# Side-chain swaps in a minibinder for CheY

The target is the chemotaxis protein CheY from Thalassospira: MVSIIDDDESVRSATASLLRSLGYNVRTFSEARSFLDHPERDDTTCIITDIQMPSMTGLELQQVLLAEHSQIPMIFVTGFPNEQSEKVVRRNGAKGFFAKPFQAQELIDCLEDILSRSD

The starting binder is a helical design of 74 residues: SRAERTRRLIREYVGEAEALMRELPDVPEAASVIGQARRAIRRVREGDSSPTAAGLLDVLIYQLREQLARKRAQ

Predicted structure:
């Protein structure tokens, strides 16, 4: 299960549609808290999250999951990239960091690399 | 500037998306992606010039290209 977390409905829907067309099982969330509270969140094999979200940011989500000793790989996307944010999420174990706009193929390649290694 | 590059990309992506949609007739498999692309173009024409809007169009163009390739393979 790939979990997509993005507060923009159009982006969330388009990203889910892309991954489903490639054969991935996808669950979507408009908020990070909704993911954290989901009863089957541990079915997640990869998280794709926006950084800039209301209430809980992608960085804060990463910190919560680290405190819970989660092993779920995370890919971060952002319309507001900066070297400090990228450095922090990568130091905390992020498997991907993409500045919007990015090529859809780059996200797909990153995801396939992550999931092939989990085998 | 980054904002100027983003606006230029958005203009290019709108043109490409519209061209791709003209090549896809009423194919049920493409209807969802076409609907999403039309909404994304409307959002841009109503004033959204953000990197997020550009990224949305890029994802939808990828899917439109995939649908066109499938149509041509038949």

The site spans the target helix bearing S10, A14 and L18, the loop from K100 to Q103, and the helix just after it, with the loop residues D8, G79 and P81 nearby. The binder meets it mainly through helix 3, with help from helices 1 and 2.

All structures and outcomes here come from computation, not from experiment. Each mutant is made from the baseline, the best design so far, and is compared with it.

## Y62L

Should Y62L be avoided?

Prediction: Yes, binding is expected to drop sharply. In binder helix 3, Y62 rests against target L18, A104, Q105 and I108 and hydrogen-bonds to Q105. With leucine, the binder cannot be placed reliably. The likely cause is the loss of both the broad ring and its hydroxyl.

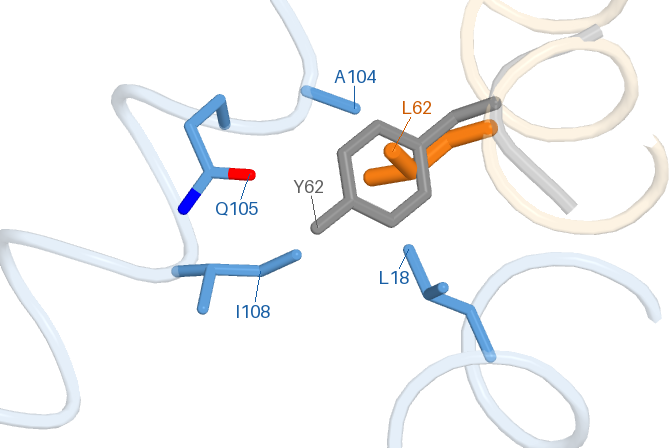
Y62L beside target L18, A104, Q105 and I108, with the old side chain gray, the new one orange and target residues blue. Only one of the repeated predictions is pictured each time, with dashes for its possible hydrogen bonds; the text goes by what most predictions agree on, which may be fewer bonds.

## P51E and A54K

Would the P51E/A54K mutant bind better or worse than the baseline?

Prediction: Much worse. In binder helix 3, P51 lies against target K100, and A54 against target P101. The mutant has no dependable docked structure. Long, charged side chains may fit poorly so close to this loop, though either swap could be responsible.

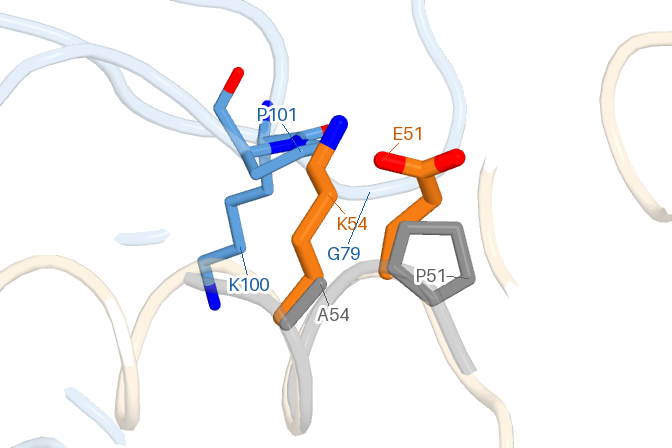
P51E and A54K laid onto the earlier pose, near target G79, K100 and P101.

## G55L and Q63Y

If I introduce G55L and Q63Y, does binding go down?

Prediction: No, modelled binding rises greatly, and this mutant becomes the baseline. Both positions are in helix 3. G55 only grazes target P101, whereas leucine reaches K100 and F102. Tyrosine gives up Q63's hydrogen bonds to target S17 and the backbone of A14 and L18, but still covers S17 and L18 and extends to S21.

Elsewhere, binder T52 gains a hydrogen bond to target K100, binder E66 meets target L22, and binder R70 bonds to the target's S21 backbone. Fuller packing plausibly outweighs the lost bonds, but the credit belongs to the pair.

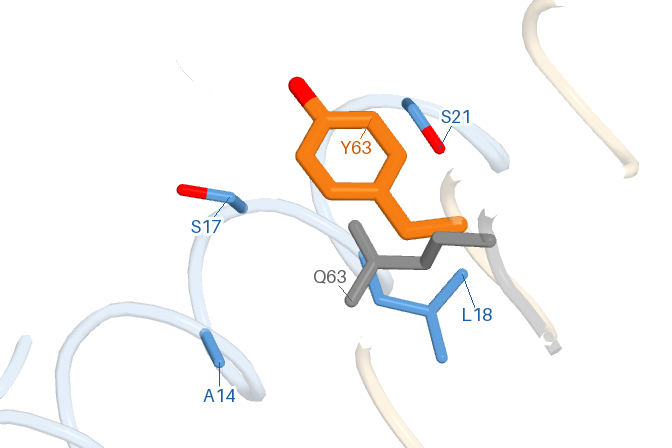
Q63Y beside target A14, S17, L18 and S21.

## D58M and Y62T

I only have budget for mutants that improve binding. Does D58M/Y62T qualify?

Prediction: It doesn't; computed binding falls steeply. In helix 3, methionine keeps D58's contact with target Q103 but cannot replace its hydrogen bond to the A104 backbone. Threonine at 62 still touches target L18 and A104 but loses Q105 and I108. Binder R2 also lets go of target G79, P81 and K100. As with Y62L, a smaller residue at 62 seems inadequate, although D58M may share the blame.

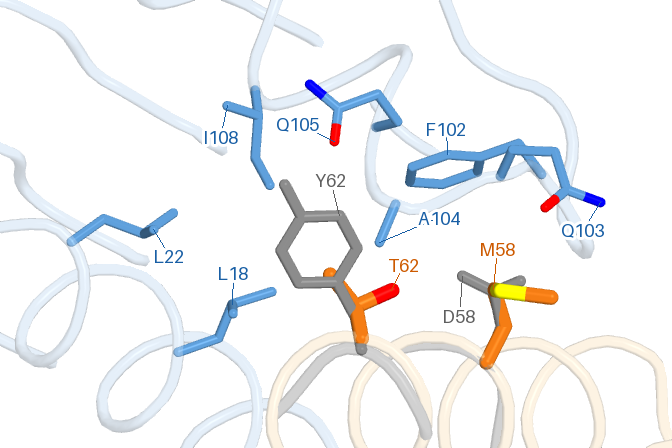
Y62T and D58M near target L18, Q103, A104, Q105 and I108.

## P51I and V59Y

Should P51I with V59Y be avoided?

Prediction: Yes, expected binding is far weaker. In helix 3, binder P51 touches target K100, and binder V59 nestles against target A14 and L18. No trustworthy complex emerges for the mutant. Tyrosine may be too bulky for valine's space, but the loss of proline could also matter.

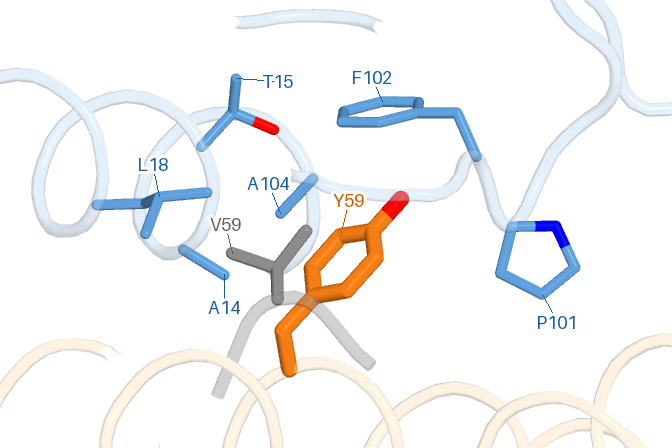
V59Y among target A14, T15, L18, F102 and A104.

## Q36N and A54M

Would Q36N/A54M bind better or worse than the baseline?

Prediction: Far worse. From helix 2, binder Q36 hydrogen-bonds to the target's A14 backbone, while A54 in helix 3 sits against target P101. The mutant's position on the target is uncertain. Asparagine may be too short to make the bond, or methionine may crowd the loop.

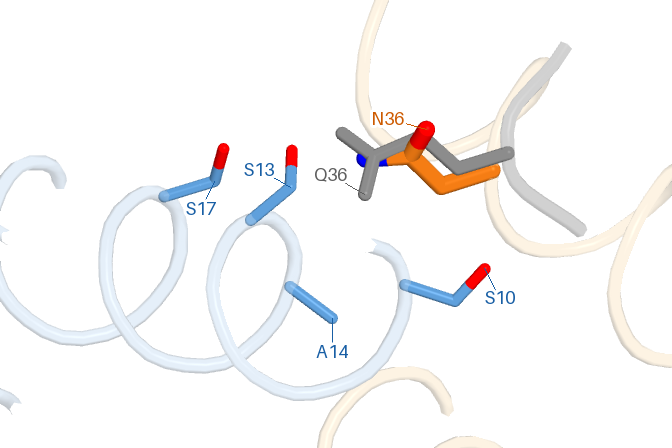
Q36N near target S10, S13, A14 and S17.

## A3P and T6I

If I introduce A3P and T6I, does binding go down?

Prediction: No, modelled binding goes up, and both helix 1 swaps join the baseline. Position 3 has no lasting target contact before or after. T6 merely brushes target P101, while isoleucine settles against it, a natural match of nonpolar surfaces. Binder T52 gains contact with target D8, and binder R2 loses target P81. The contacts point to T6I, but it is not tested alone.

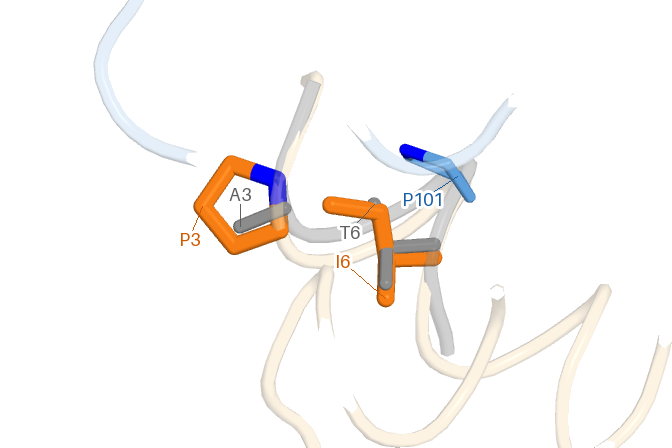
T6I and A3P, shown with target P101.

## Q36S and D58Y

With budget only for improvements, does Q36S/D58Y qualify?

Prediction: It doesn't; computed binding drops heavily. Binder Q36 in helix 2 now hydrogen-bonds to target S17 as well as the A14 backbone. Binder D58 in helix 3 touches target Q103 and bonds to the A104 backbone. The mutant finds no reliable placement. Serine's short reach and tyrosine's bulk could each disrupt these polar anchors.

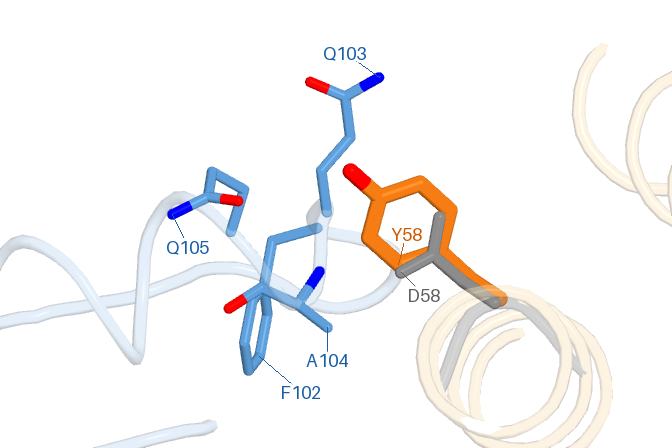
D58Y laid onto the earlier pose, near target F102, Q103, A104 and Q105.

## L56T

Should L56T be avoided?

Prediction: Yes, on this baseline expected binding falls sharply. Binder L56 in helix 3 covers target S10 and V11, and with threonine the docking becomes uncertain. A shorter, more polar side chain may leave too little nonpolar contact along this helix when nothing else makes up for it.

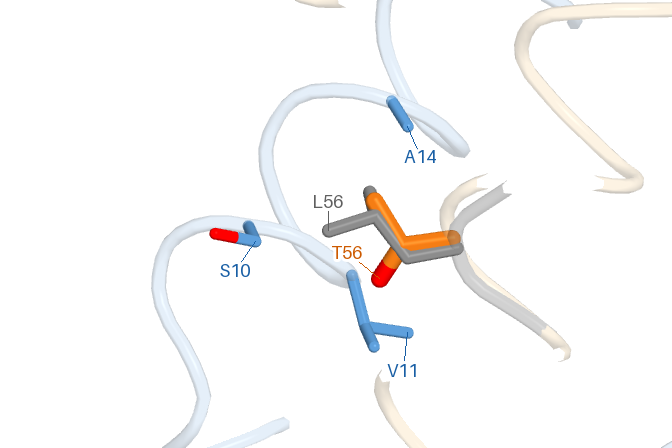
L56T beside target S10, V11 and A14.

## L9W and R70W

Would L9W/R70W bind better or worse than the baseline?

Prediction: Much worse. In helix 1, tryptophan turns L9's glancing contact with target P101 into real packing. In helix 3, R70 touches target S21 and hydrogen-bonds to its backbone, whereas tryptophan makes no stable contact. Losing that arginine may cost more than the new packing returns, though W9 could be harmful too.

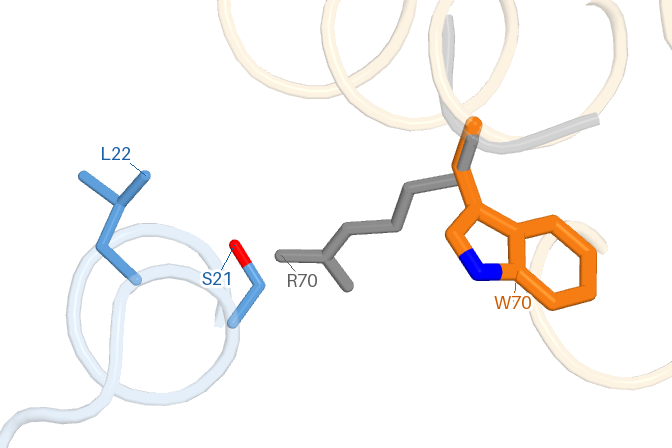
R70W near target S21 and L22.

## D58E

If I introduce D58E, does binding go down?

Prediction: Yes, modelled binding drops a long way. Binder D58 in helix 3 touches target Q103 and bonds to the A104 backbone. Glutamate has no consistent target contact, and binder E66 loses target L22. The charge is unchanged, so the extra length probably upsets the fit in this setting.

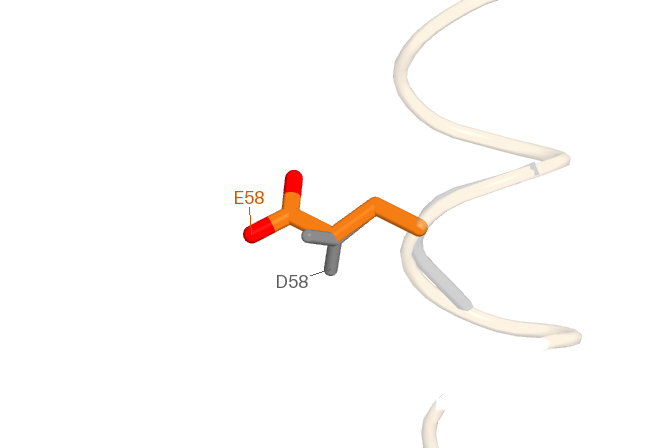
D58E with the old binder laid onto the new pose, where no target residue is close enough to be drawn.

## L56M and V59A

I can only afford improvements. Does L56M/V59A qualify?

Prediction: It doesn't; computed binding is far lower. These helix 3 positions face the same target helix, L56 at S10 and V11, and V59 at A14 and L18. The mutant cannot be docked with confidence. Alanine may leave a gap, and flexible methionine may replace leucine imperfectly.

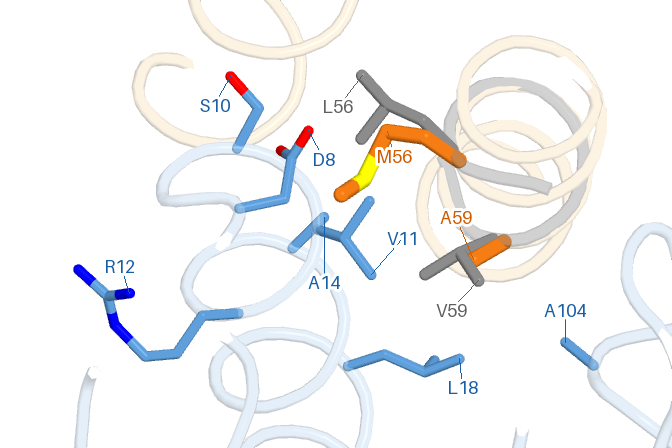
V59A and L56M laid onto the earlier pose, near target S10, V11, A14 and L18.

## T52N and D58E

Should T52N with D58E be avoided?

Prediction: No, the pair is expected to boost binding and becomes the baseline. In helix 3, asparagine keeps T52's contact with target D8 and hydrogen bond to K100, and adds a bond to D8 and contact with V11. E58 retains aspartate's Q103 contact and A104 backbone bond while also pressing against A104. Binder R2 regains target P81, and binder P51 reaches target G79.

D58E alone fares badly on the same baseline, so T52N makes the difference. Its amide may steady the binder in a position that suits the longer glutamate.

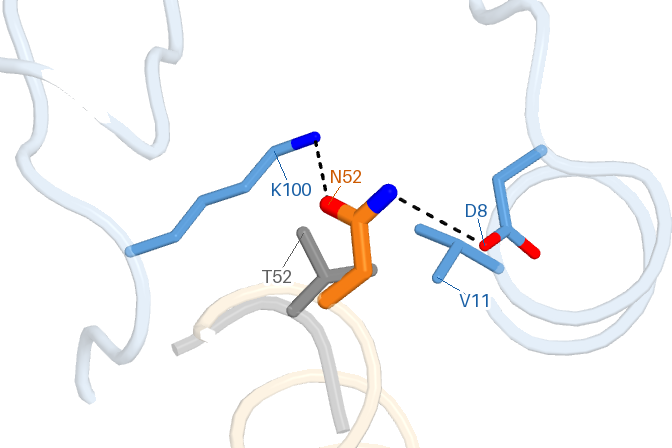
T52N beside target D8, V11 and K100.

## A54F and E58Q

Would A54F/E58Q bind better or worse than the baseline?

Prediction: Far worse. In helix 3, phenylalanine touches target P101 just as alanine does. Glutamine hydrogen-bonds to target Q103 but loses E58's packing and its bond to the A104 backbone. Binder L55 gains target V11, while binder R2 loses target G79, P81 and K100. A neutral amide may hold the backbone less well than a carboxylate, or the ring may push the binder aside.

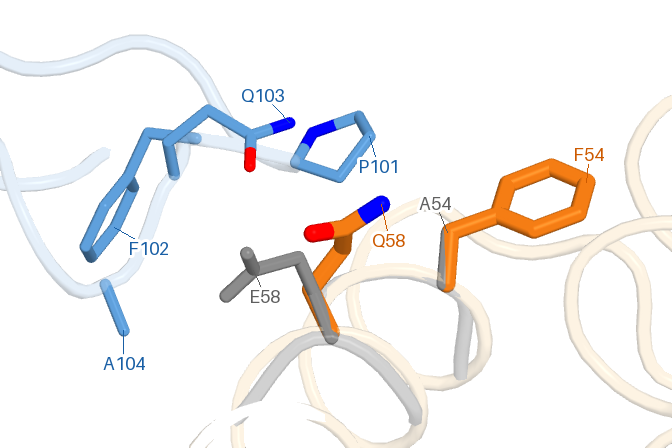
E58Q and A54F near target P101, F102, Q103 and A104.

## P51M and L55V

If I introduce P51M and L55V, does binding go down?

Prediction: Yes, modelled binding drops greatly. Both helix 3 positions keep their target partners: G79 and K100 for 51, and K100, P101 and F102 for 55. Binder R2 does lose target P81, but the contacts leave so large a drop unexplained.

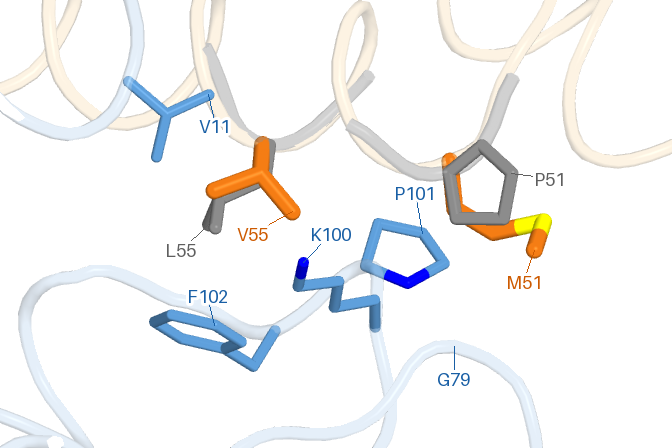
L55V and P51M near target G79, K100, P101 and F102.

## I61T

If only gains are worth funding, does I61T qualify?

Prediction: It doesn't; computed binding is about flat, and I61 stays. Although this position is in binder helix 3, neither isoleucine nor threonine makes lasting contact with the target, which probably explains the tolerance.

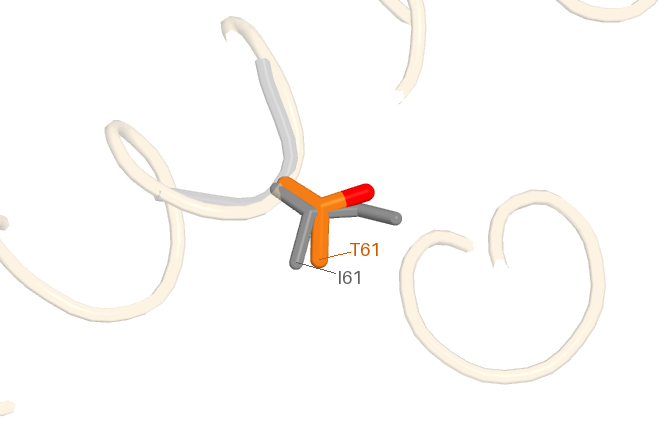
I61T, with no target residue close enough to be drawn.

## R2L and A54Q

Should R2L with A54Q be avoided?

Prediction: Yes, expected binding drops. In helix 1, binder R2 hydrogen-bonds to the target backbone at G79 and K100 and leans on P81. Leucine cannot make those bonds and touches target P101 instead. In helix 3, Q54 keeps alanine's P101 contact. Binder L9 also gains target P101, while binder L55 trades it for target V11. The lost arginine bonds are a plausible cause, though A54Q may contribute.

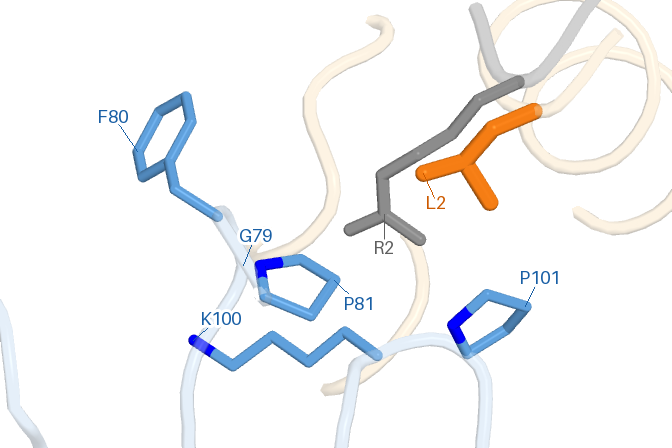
R2L near target G79, P81, K100 and P101.

## E66L

Would E66L bind better or worse than the baseline?

Prediction: Better, and E66L enters the baseline. This helix 3 position rests on target L22 before and after. The partner is the same, so the gain probably comes from chemistry: leucine offers a nonpolar surface where glutamate holds a charge beside a hydrophobic side chain.

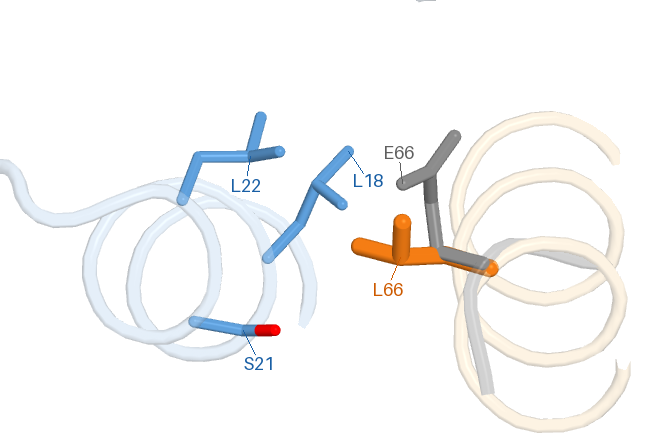
E66L beside target L18, S21 and L22.

## L56T and V59L

If I introduce L56T and V59L, does binding go down?

Prediction: No, modelled binding holds about steady, and the baseline is kept. In helix 3, threonine at 56 retains target S10 but loses V11. Leucine at 59 keeps target A14 and exchanges L18 for T15 and A104. Binder L55 picks up target V11, and binder R43 gains a hydrogen bond to target S10.

These contacts may offset the damage seen with L56T alone. The baseline has also changed since then, so V59L cannot take sole credit.

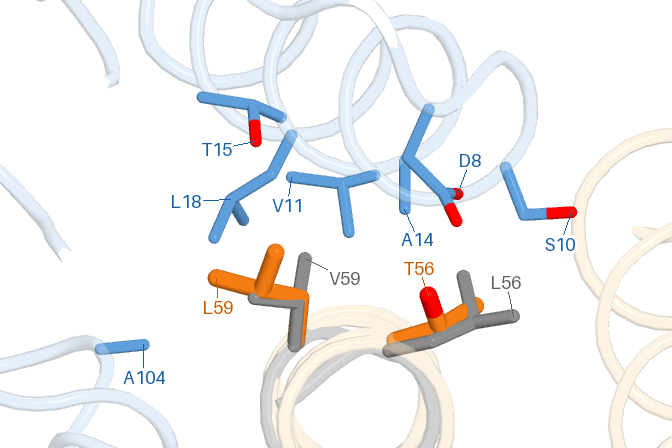
V59L and L56T near target S10, V11, A14, T15, L18 and A104.

## What CheY wants from a binder

The best design carries A3P, T6I, T52N, G55L, D58E, Q63Y and E66L. Its interface is modelled with confidence, and it is predicted to bind far better than the starting design.

Its sequence is: SRPERIRRLIREYVGEAEALMRELPDVPEAASVIGQARRAIRRVREGDSSPNAALLLEVLIYYLRLQLARKRAQ

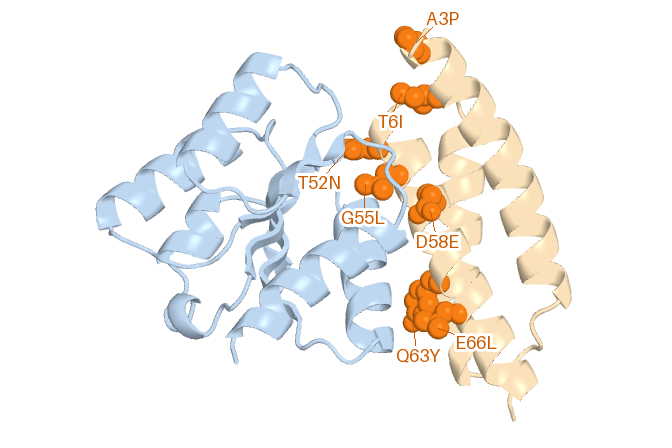
The final complex, with the target pale blue, the binder pale orange and the side chains that differ from the start as orange spheres.

The predictions favor a nonpolar face on binder helix 3. Along the target helix from S10 to L22, that means L56, a medium aliphatic residue at 59, L60, tyrosine at 63 and leucine at 66. Binder Y62 spans target L18 and I108 while hydrogen-bonding to Q105. Binder L55 and I6 cover the target loop around P101.

Around this face, the predictions favor polar side chains of the right reach. Binder N52 links target D8 and K100, and an acid at 58 holds the target's A104 backbone, with glutamate succeeding only alongside N52. Binder R2, Q36 and R70 bond to the target backbone, and binder R43 forms a salt bridge with target D8.

The predictions argue against shrinking Y62, removing the acid at 58, or shortening L56 without compensation. Mutants that enlarge A54, put alanine or tyrosine at 59, or replace R2, Q36, P51 or R70 also rank lower. Each of those swaps comes with a partner, so they are cautions more than firm rules.